The target is a phage tail protein from bacteria. The site is a surface of strands and loops, with a largely uncharged stretch near the C-terminus beside a patch rich in lysines and acidic residues.

Target sequence: MAEMVKKHRIGLFINTGTGEAPAWKRVKKTTELTLSMNPQTQEYDYIADEAPTTELQRYAPQINQALTMYKGEDDFEFVYEKFFNLHTGNDAKVDVMIVFMFDEVTGETDKYRAWKSEGIMSISDMDAVNSVINFDLILNGSIQKGTAAVTAGVPVFTAA

The starting binder has 69 residues and meets the site with two helices and the loop between them: GIPGEFKSENEYNEAFYRFQRRMARRELGPRADSDDDSDEALRAGEEVQQRAQREFRRLVRRLRRRQQQ

Backbone model:
Amino acid sequence: MAEMVKKHRIGLFINTGTGEAPAWKRVKKTTELTLSMNPQTQEYDYIADEAPTTELQRYAPQINQALTMYKGEDDFEFVYEKFFNLHTGNDAKVDVMIVFMFDEVTGETDKYRAWKSEGIMSISDMDAVNSVINFDLILNGSIQKGTAAVTAGVPVFTAA
Amino acid sequence: GIPGEFKSENEYNEAFYRFQRRMARRELGPRADSDDDSDEALRAGEEVQQRAQREFRRLVRRLRRRQQQ
Repeated sequence: MAEMVKKHRIGLFINTGTGEAPAWKRVKKTTELTLSMNPQTQEYDYIADEAPTTELQRYAPQINQALTMYKGEDDFEFVYEKFFNLHTGNDAKVDVMIVFMFDEVTGETDKYRAWKSEGIMSISDMDAVNSVINFDLILNGSIQKGTAAVTAGVPVFTAA
Repeated sequence: GIPGEFKSENEYNEAFYRFQRRMARRELGPRADSDDDSDEALRAGEEVQQRAQREFRRLVRRLRRRQQQ
């Protein structure tokens, strides 16, 4: 029987620590979790060909977030610091992990396929009326494919 | 046991995962393996991971010093 993938079965984590001492925090109080693949295509219409051909060249993935603002929650506090200080360039970077908790590794309990990538946090607005901070995490560079082993809701990533 | 030297990041992460899982089971009991995603449960899991991170790094440094004589 086919089963719908529910939204809570896709975990988005941001590293609020460092590369050497990571602190993976789940972004949970969000009203939007959209993984936009942004496909880039090119059409070729060679004179010798009877019809044009289309090539899918790359994806430019990003994650759209509408995070509810709760003071004292680590995910909000991390985003708020980047908002208040207007972080750009390297200061806008954060490591991101996406755990596809509907895609369990065969024979392994609580181990799921996952992506890990550098993200660029691009904050678009703070909606004080609805208590939401809106931002995108633009996946920058090569996405590492692998698995995440989850214990007490927190992942450990292993590259494929 | 805990390896004294890691050959790759994957080996490190697998060793850390086992260390963290043991700590979580000791400190959180059955909740370490539950799918409870309440704010309290997630915060508890995150705090265990942070402590496990610090302790694992300290243990790895101690093992490296012993192997160097």

All structures and all effects of sequence changes are inferred by computation, and none is measured. Each candidate makes swaps in the parent sequence, the best binder so far, and is compared with it.

A32I changes a loop alanine whose backbone hydrogen-bonds to that of target Ala152. Relative to the parent sequence, predicted binding is essentially unchanged. The isoleucine keeps that bond and leans on target Thr151, while binder Asp37 loses a backbone hydrogen bond to target Lys28. Gain and loss may cancel, and the swap is dropped.

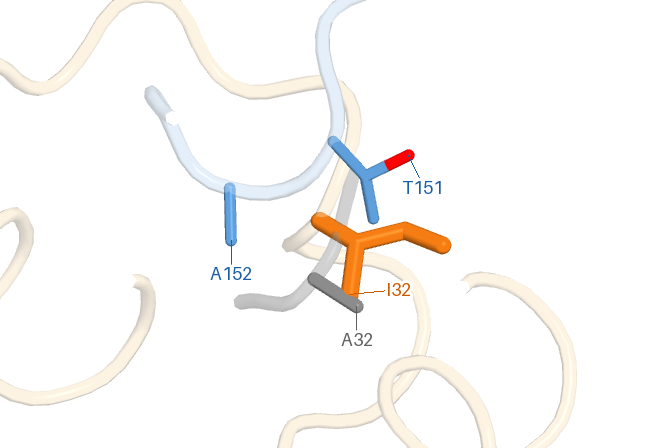
A32I beside target Thr151 and Ala152, with the old side chain gray, the new one orange and target residues blue. Each close-up shows one of several predicted models, with close polar atoms joined by dashes; the text follows the consensus of the predictions, so the two can differ.

A32E/D39S changes the same alanine and a second-helix aspartate that forms a salt bridge with target Lys29. The outcome is a large predicted loss of binding, with no reliable placement of the binder. Removing the bridge or adding another acid to an acidic loop could each be responsible.

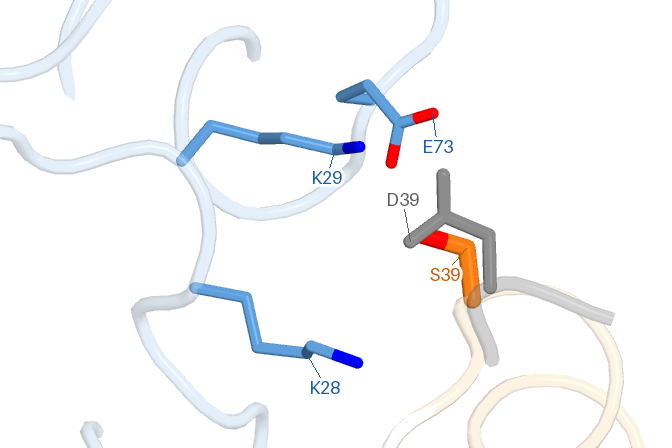
D39S with target Lys28, Lys29 and Glu73.

R21S/E46Q replaces an arginine resting on target Thr151 and a glutamate that pairs with target Lys25 but lies near target Asp74, a like charge. Predicted affinity is compromised, and the docking becomes uncertain. Glutamine would relieve the repulsion but give up the salt bridge, though its effect is not separated from the serine's.

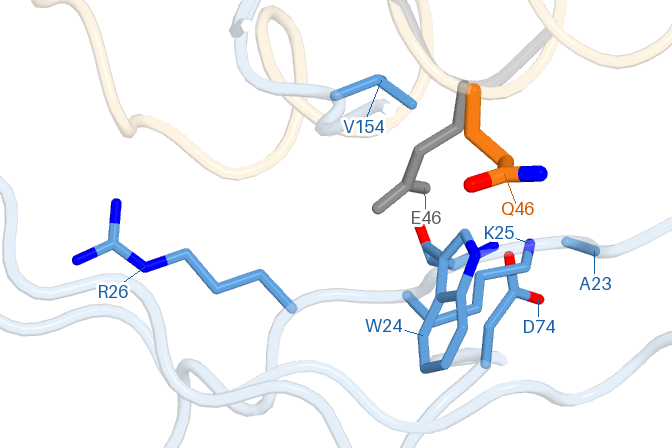
E46Q with target Lys25, Asp74, Val154 and their neighbors.

F16A removes a first-helix aromatic ring that lies against target Val156. Modelled binding deteriorates sharply, and no dependable complex emerges. Alanine is probably too small to cover the valine, and the ring may also support the binder's own fold.

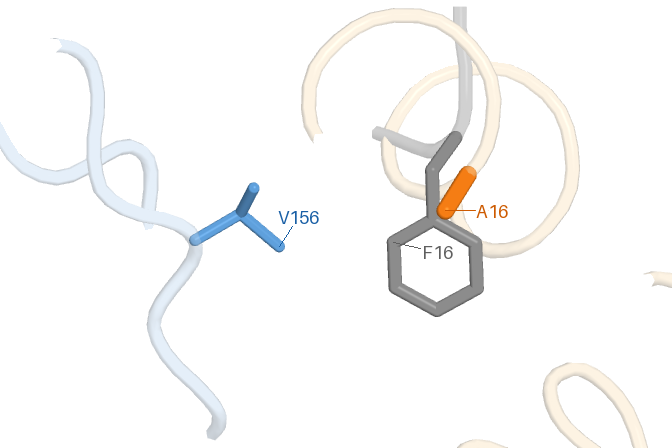
F16A beside target Val156.

L42I alters a second-helix leucine touching target Lys28 and Gly153. The result is no real change in predicted binding. Isoleucine retains only the lysine contact, so a similar hydrophobe seems adequate, and leucine stays.

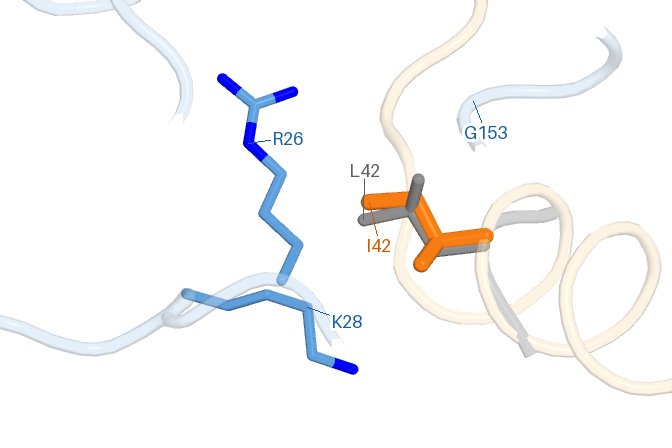
L42I with target Arg26, Lys28 and Gly153.

Q50R replaces a glutamine that hydrogen-bonds to the backbone of target Pro22 and rests on target Ala23. Expected affinity is about the same. The arginine only grazes target Asp74, and binder Leu42 leaves target Lys28. Binder Gln49, however, picks up target Ala23 and the backbone of target Trp24, which may compensate. The swap is not kept.

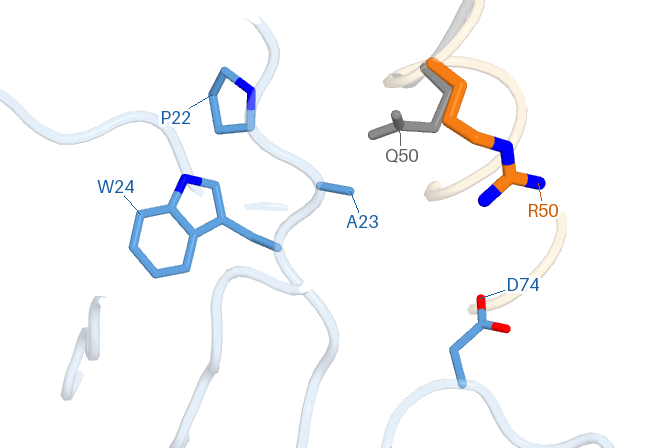
Q50R with target Pro22, Ala23, Trp24 and Asp74.

E14M/R31M changes a glutamate hydrogen-bonded to target Thr158 and a loop arginine that just brushes target Ala152. Predicted binding holds level. Each methionine makes only glancing contact with the same partner, suggesting that the hydrogen bond is dispensable. Neither swap is carried forward.

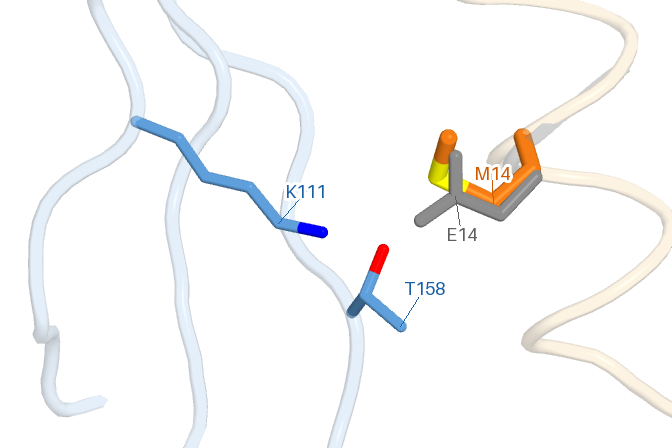
E14M with target Lys111 and Thr158.

Y17F/L28K alters a first-helix tyrosine lying on target Ala149 and Val156, and a leucine in the same helix that scarcely reaches target Ala152. The outcome is a steep drop in computed binding, with no trustworthy docking. One swap removes a hydroxyl and the other puts a charge in place of a hydrophobe, and this pair alone cannot separate them.

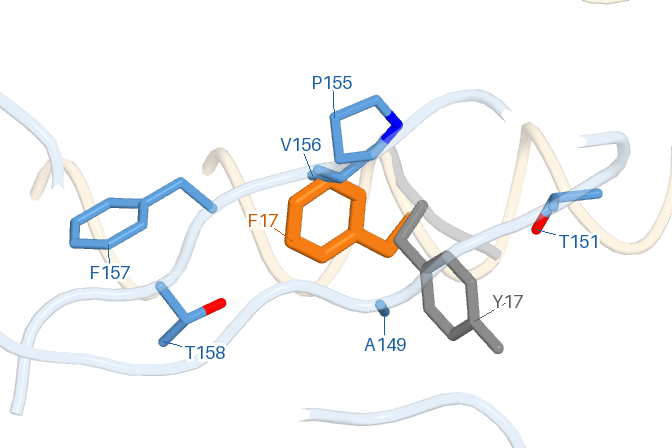
Y17F laid onto the parent's pose, with target Ala149, Val156 and nearby residues.

L63A shortens a leucine late in the second helix that has no consistent contact with the target. Predicted affinity improves, and this becomes the parent sequence. Alanine makes no steady contact either, and the hydrogen bonds from binder Glu14 to target Thr158 and from binder Asp37 to target Lys28 disappear. The contacts do not explain the gain, which may arise within the binder's fold.

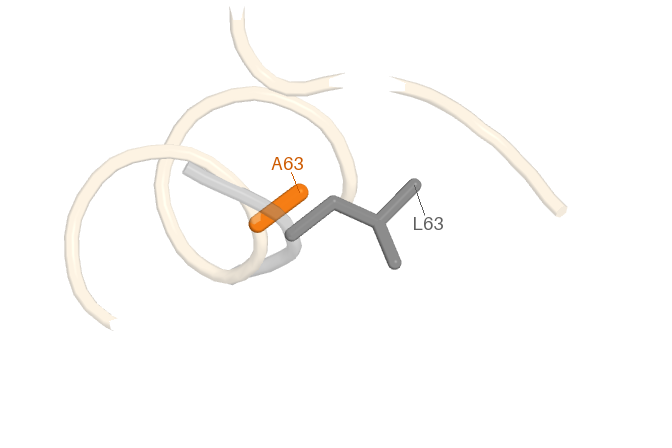
L63A, with no target residue close enough to draw.

Q53V replaces a second-helix glutamine that lies on target Ala21 and Pro22 and hydrogen-bonds to the proline's backbone. Modelled binding improves, and the swap joins the parent sequence. Valine keeps both packing contacts without the hydrogen bond, so a compact hydrophobe probably suits this nonpolar patch better.

The neighbors shift too. Binder Gln49 gains target Ala23 and trades a backbone hydrogen bond at target Pro155 for one at target Trp24. Binder Asp37 regains target Lys28, while binder Glu46 leaves target Val154.

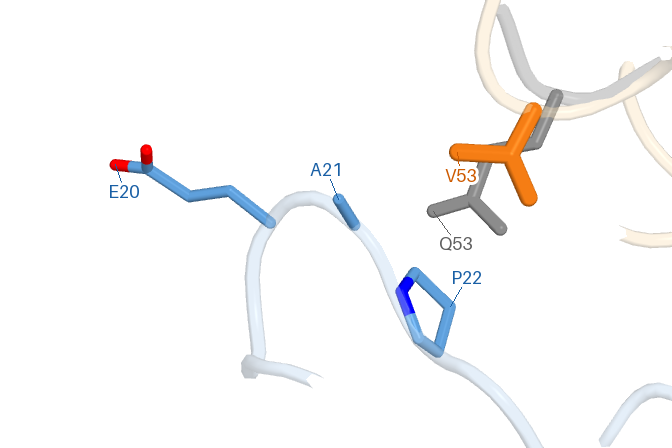
Q53V with target Glu20, Ala21 and Pro22.

N10M changes a first-helix asparagine that sits against target Thr158 and Ala159 and hydrogen-bonds to the alanine's backbone. The result is a large predicted loss of binding, and the binder's position becomes uncertain. Methionine's side chain cannot reproduce that bond, so the exposed strand backbone likely calls for a short polar partner.

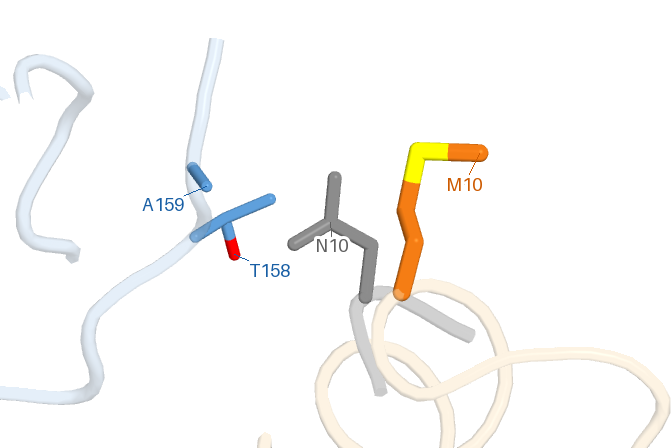
N10M with target Thr158 and Ala159.

L28K, now alone, replaces the binder leucine that grazes target Ala152. Expected affinity is severely compromised, with no credible docking. So slight a contact hardly explains this, and the leucine may instead brace the helix and adjoining loop. The lysine could account for the Y17F/L28K result by itself, leaving Y17F unresolved.

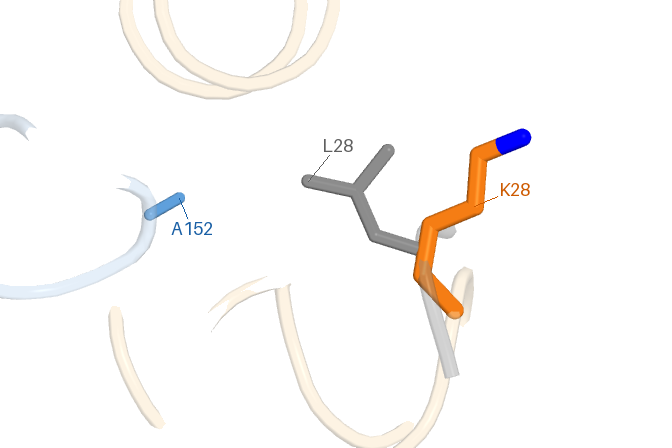
L28K beside target Ala152.

L28V puts a smaller, branched hydrophobe in place of the same leucine near target Ala152. Computed binding deteriorates heavily, and the valine has no lasting contact with the target. Since both lysine and valine are costly, the position seems to need leucine's size and shape as well as its nonpolar character.

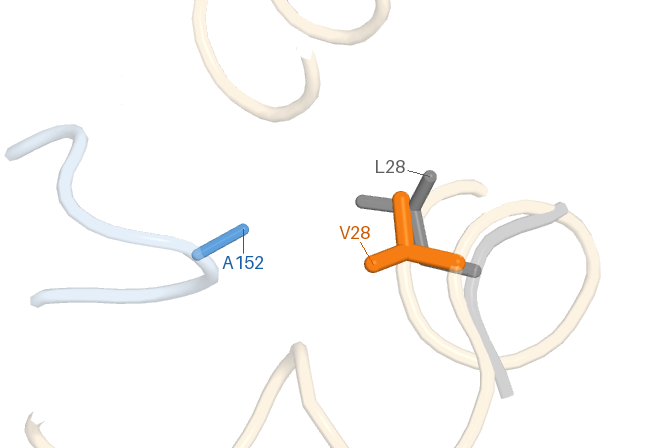
L28V beside target Ala152.

Y17S/E46Y replaces the tyrosine on target Ala149 and Val156 and the glutamate paired with target Lys25. The outcome is a large loss of predicted binding. Ser17 touches only the valine, while Tyr46 spreads over target Ala23, Trp24, Lys25 and Asp74 and hydrogen-bonds to target Thr16. Binder Arg43 nears the like charge of target Lys25, and binder Leu42 and Gln49 lose their packing on target Lys28 and Ala23, respectively. Losing the ring at position 17 is a plausible cause, though it is not isolated.

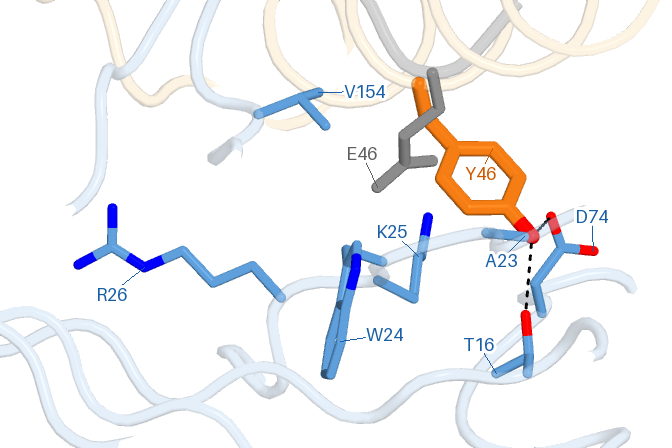
E46Y with target Thr16, Ala23, Trp24, Lys25, Asp74 and their neighbors.

E46Y/Q50E again replaces the glutamate between target Lys25 and Asp74, along with a glutamine that by now has no steady target contact. Predicted affinity improves, and both swaps enter the parent sequence. Tyr46 lies against target Lys25, Asp74 and Val154 and hydrogen-bonds to the backbone of target Arg26, while Glu50 finds no regular partner.

A neutral ring plausibly fills this space without repelling the aspartate, but the credit belongs to the pair. The result also strengthens the suspicion that Y17S drove the preceding loss.

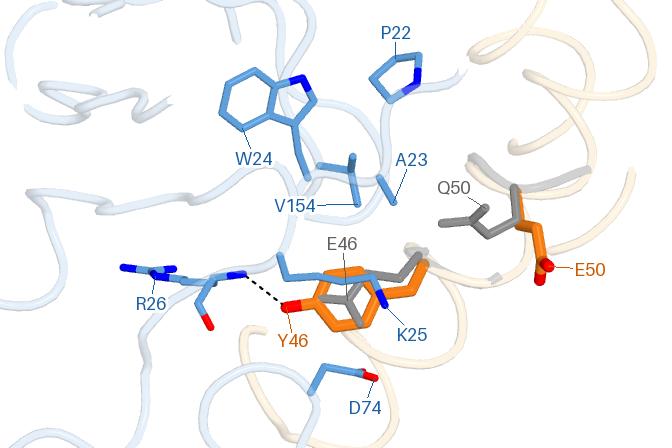
E46Y/Q50E with target Lys25, Arg26, Asp74, Val154 and their neighbors.

R21S, on its own, shortens the arginine resting on target Thr151. Modelled binding stays much as it was, and arginine is retained. Serine hydrogen-bonds to the threonine, apparently making up for the lost packing. This points toward E46Q in the earlier R21S/E46Q loss, although the parent sequence has since changed.

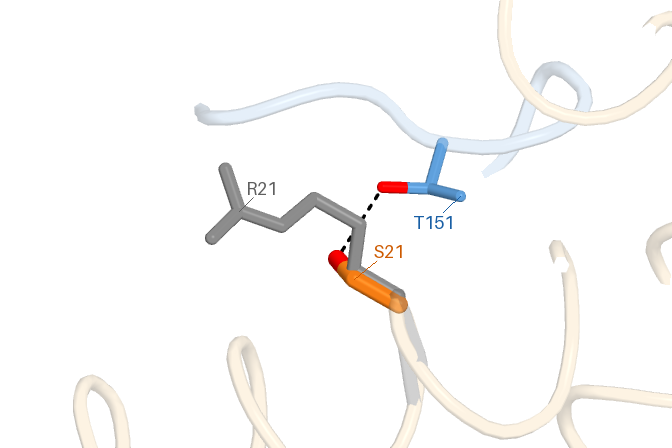
R21S beside target Thr151.

The best design carries E46Y/Q50E/Q53V/L63A. It is predicted to bind far better than the start, with a confidently modelled interface.

Final sequence: GIPGEFKSENEYNEAFYRFQRRMARRELGPRADSDDDSDEALRAGYEVQERAVREFRRLVRRARRRQQQ

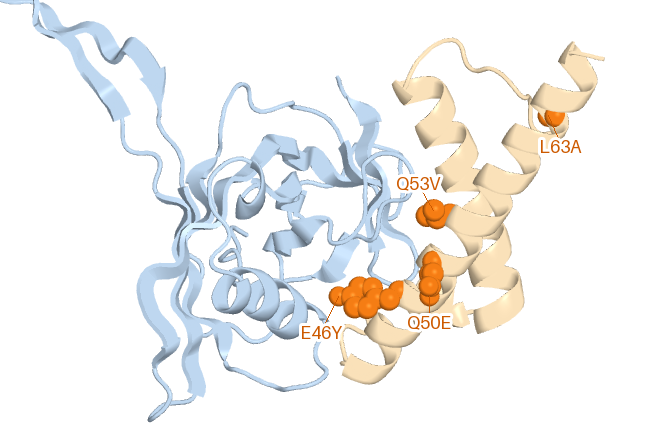
The whole final complex, with the target pale blue, the binder pale orange and side chains that differ from the start as orange spheres.

On the target's C-terminal stretch, the predictions favor a short polar side chain at binder position 10, bonding to the backbone of target Ala159, and an aromatic ring at 16, covering target Val156. Tyrosine at 17, over target Ala149 and Val156, is the prudent choice, although it is never varied alone.

Along the second helix, they favor a small hydrophobe at 53 against target Ala21 and Pro22, and tyrosine at 46 across target Lys25, Asp74 and Val154, supported in combination with binder Glu50. Salt bridges persist from binder Glu9 to target Lys116, binder Asp39 to target Lys28 and Lys29, and binder Arg43 to target Glu73, but their individual worth is untested.

Away from the main contacts, the predictions favor leucine at binder position 28 and alanine at 63, while 14, 21, 31, 42 and 50 appear to have some latitude, as does 32 for isoleucine. They argue against methionine at 10, alanine at 16, lysine or valine at 28, and the pairs A32E/D39S, R21S/E46Q and Y17S/E46Y. More acid in the loop also deserves caution, since binder Asp33 and Asp35 already lie near target Asp110.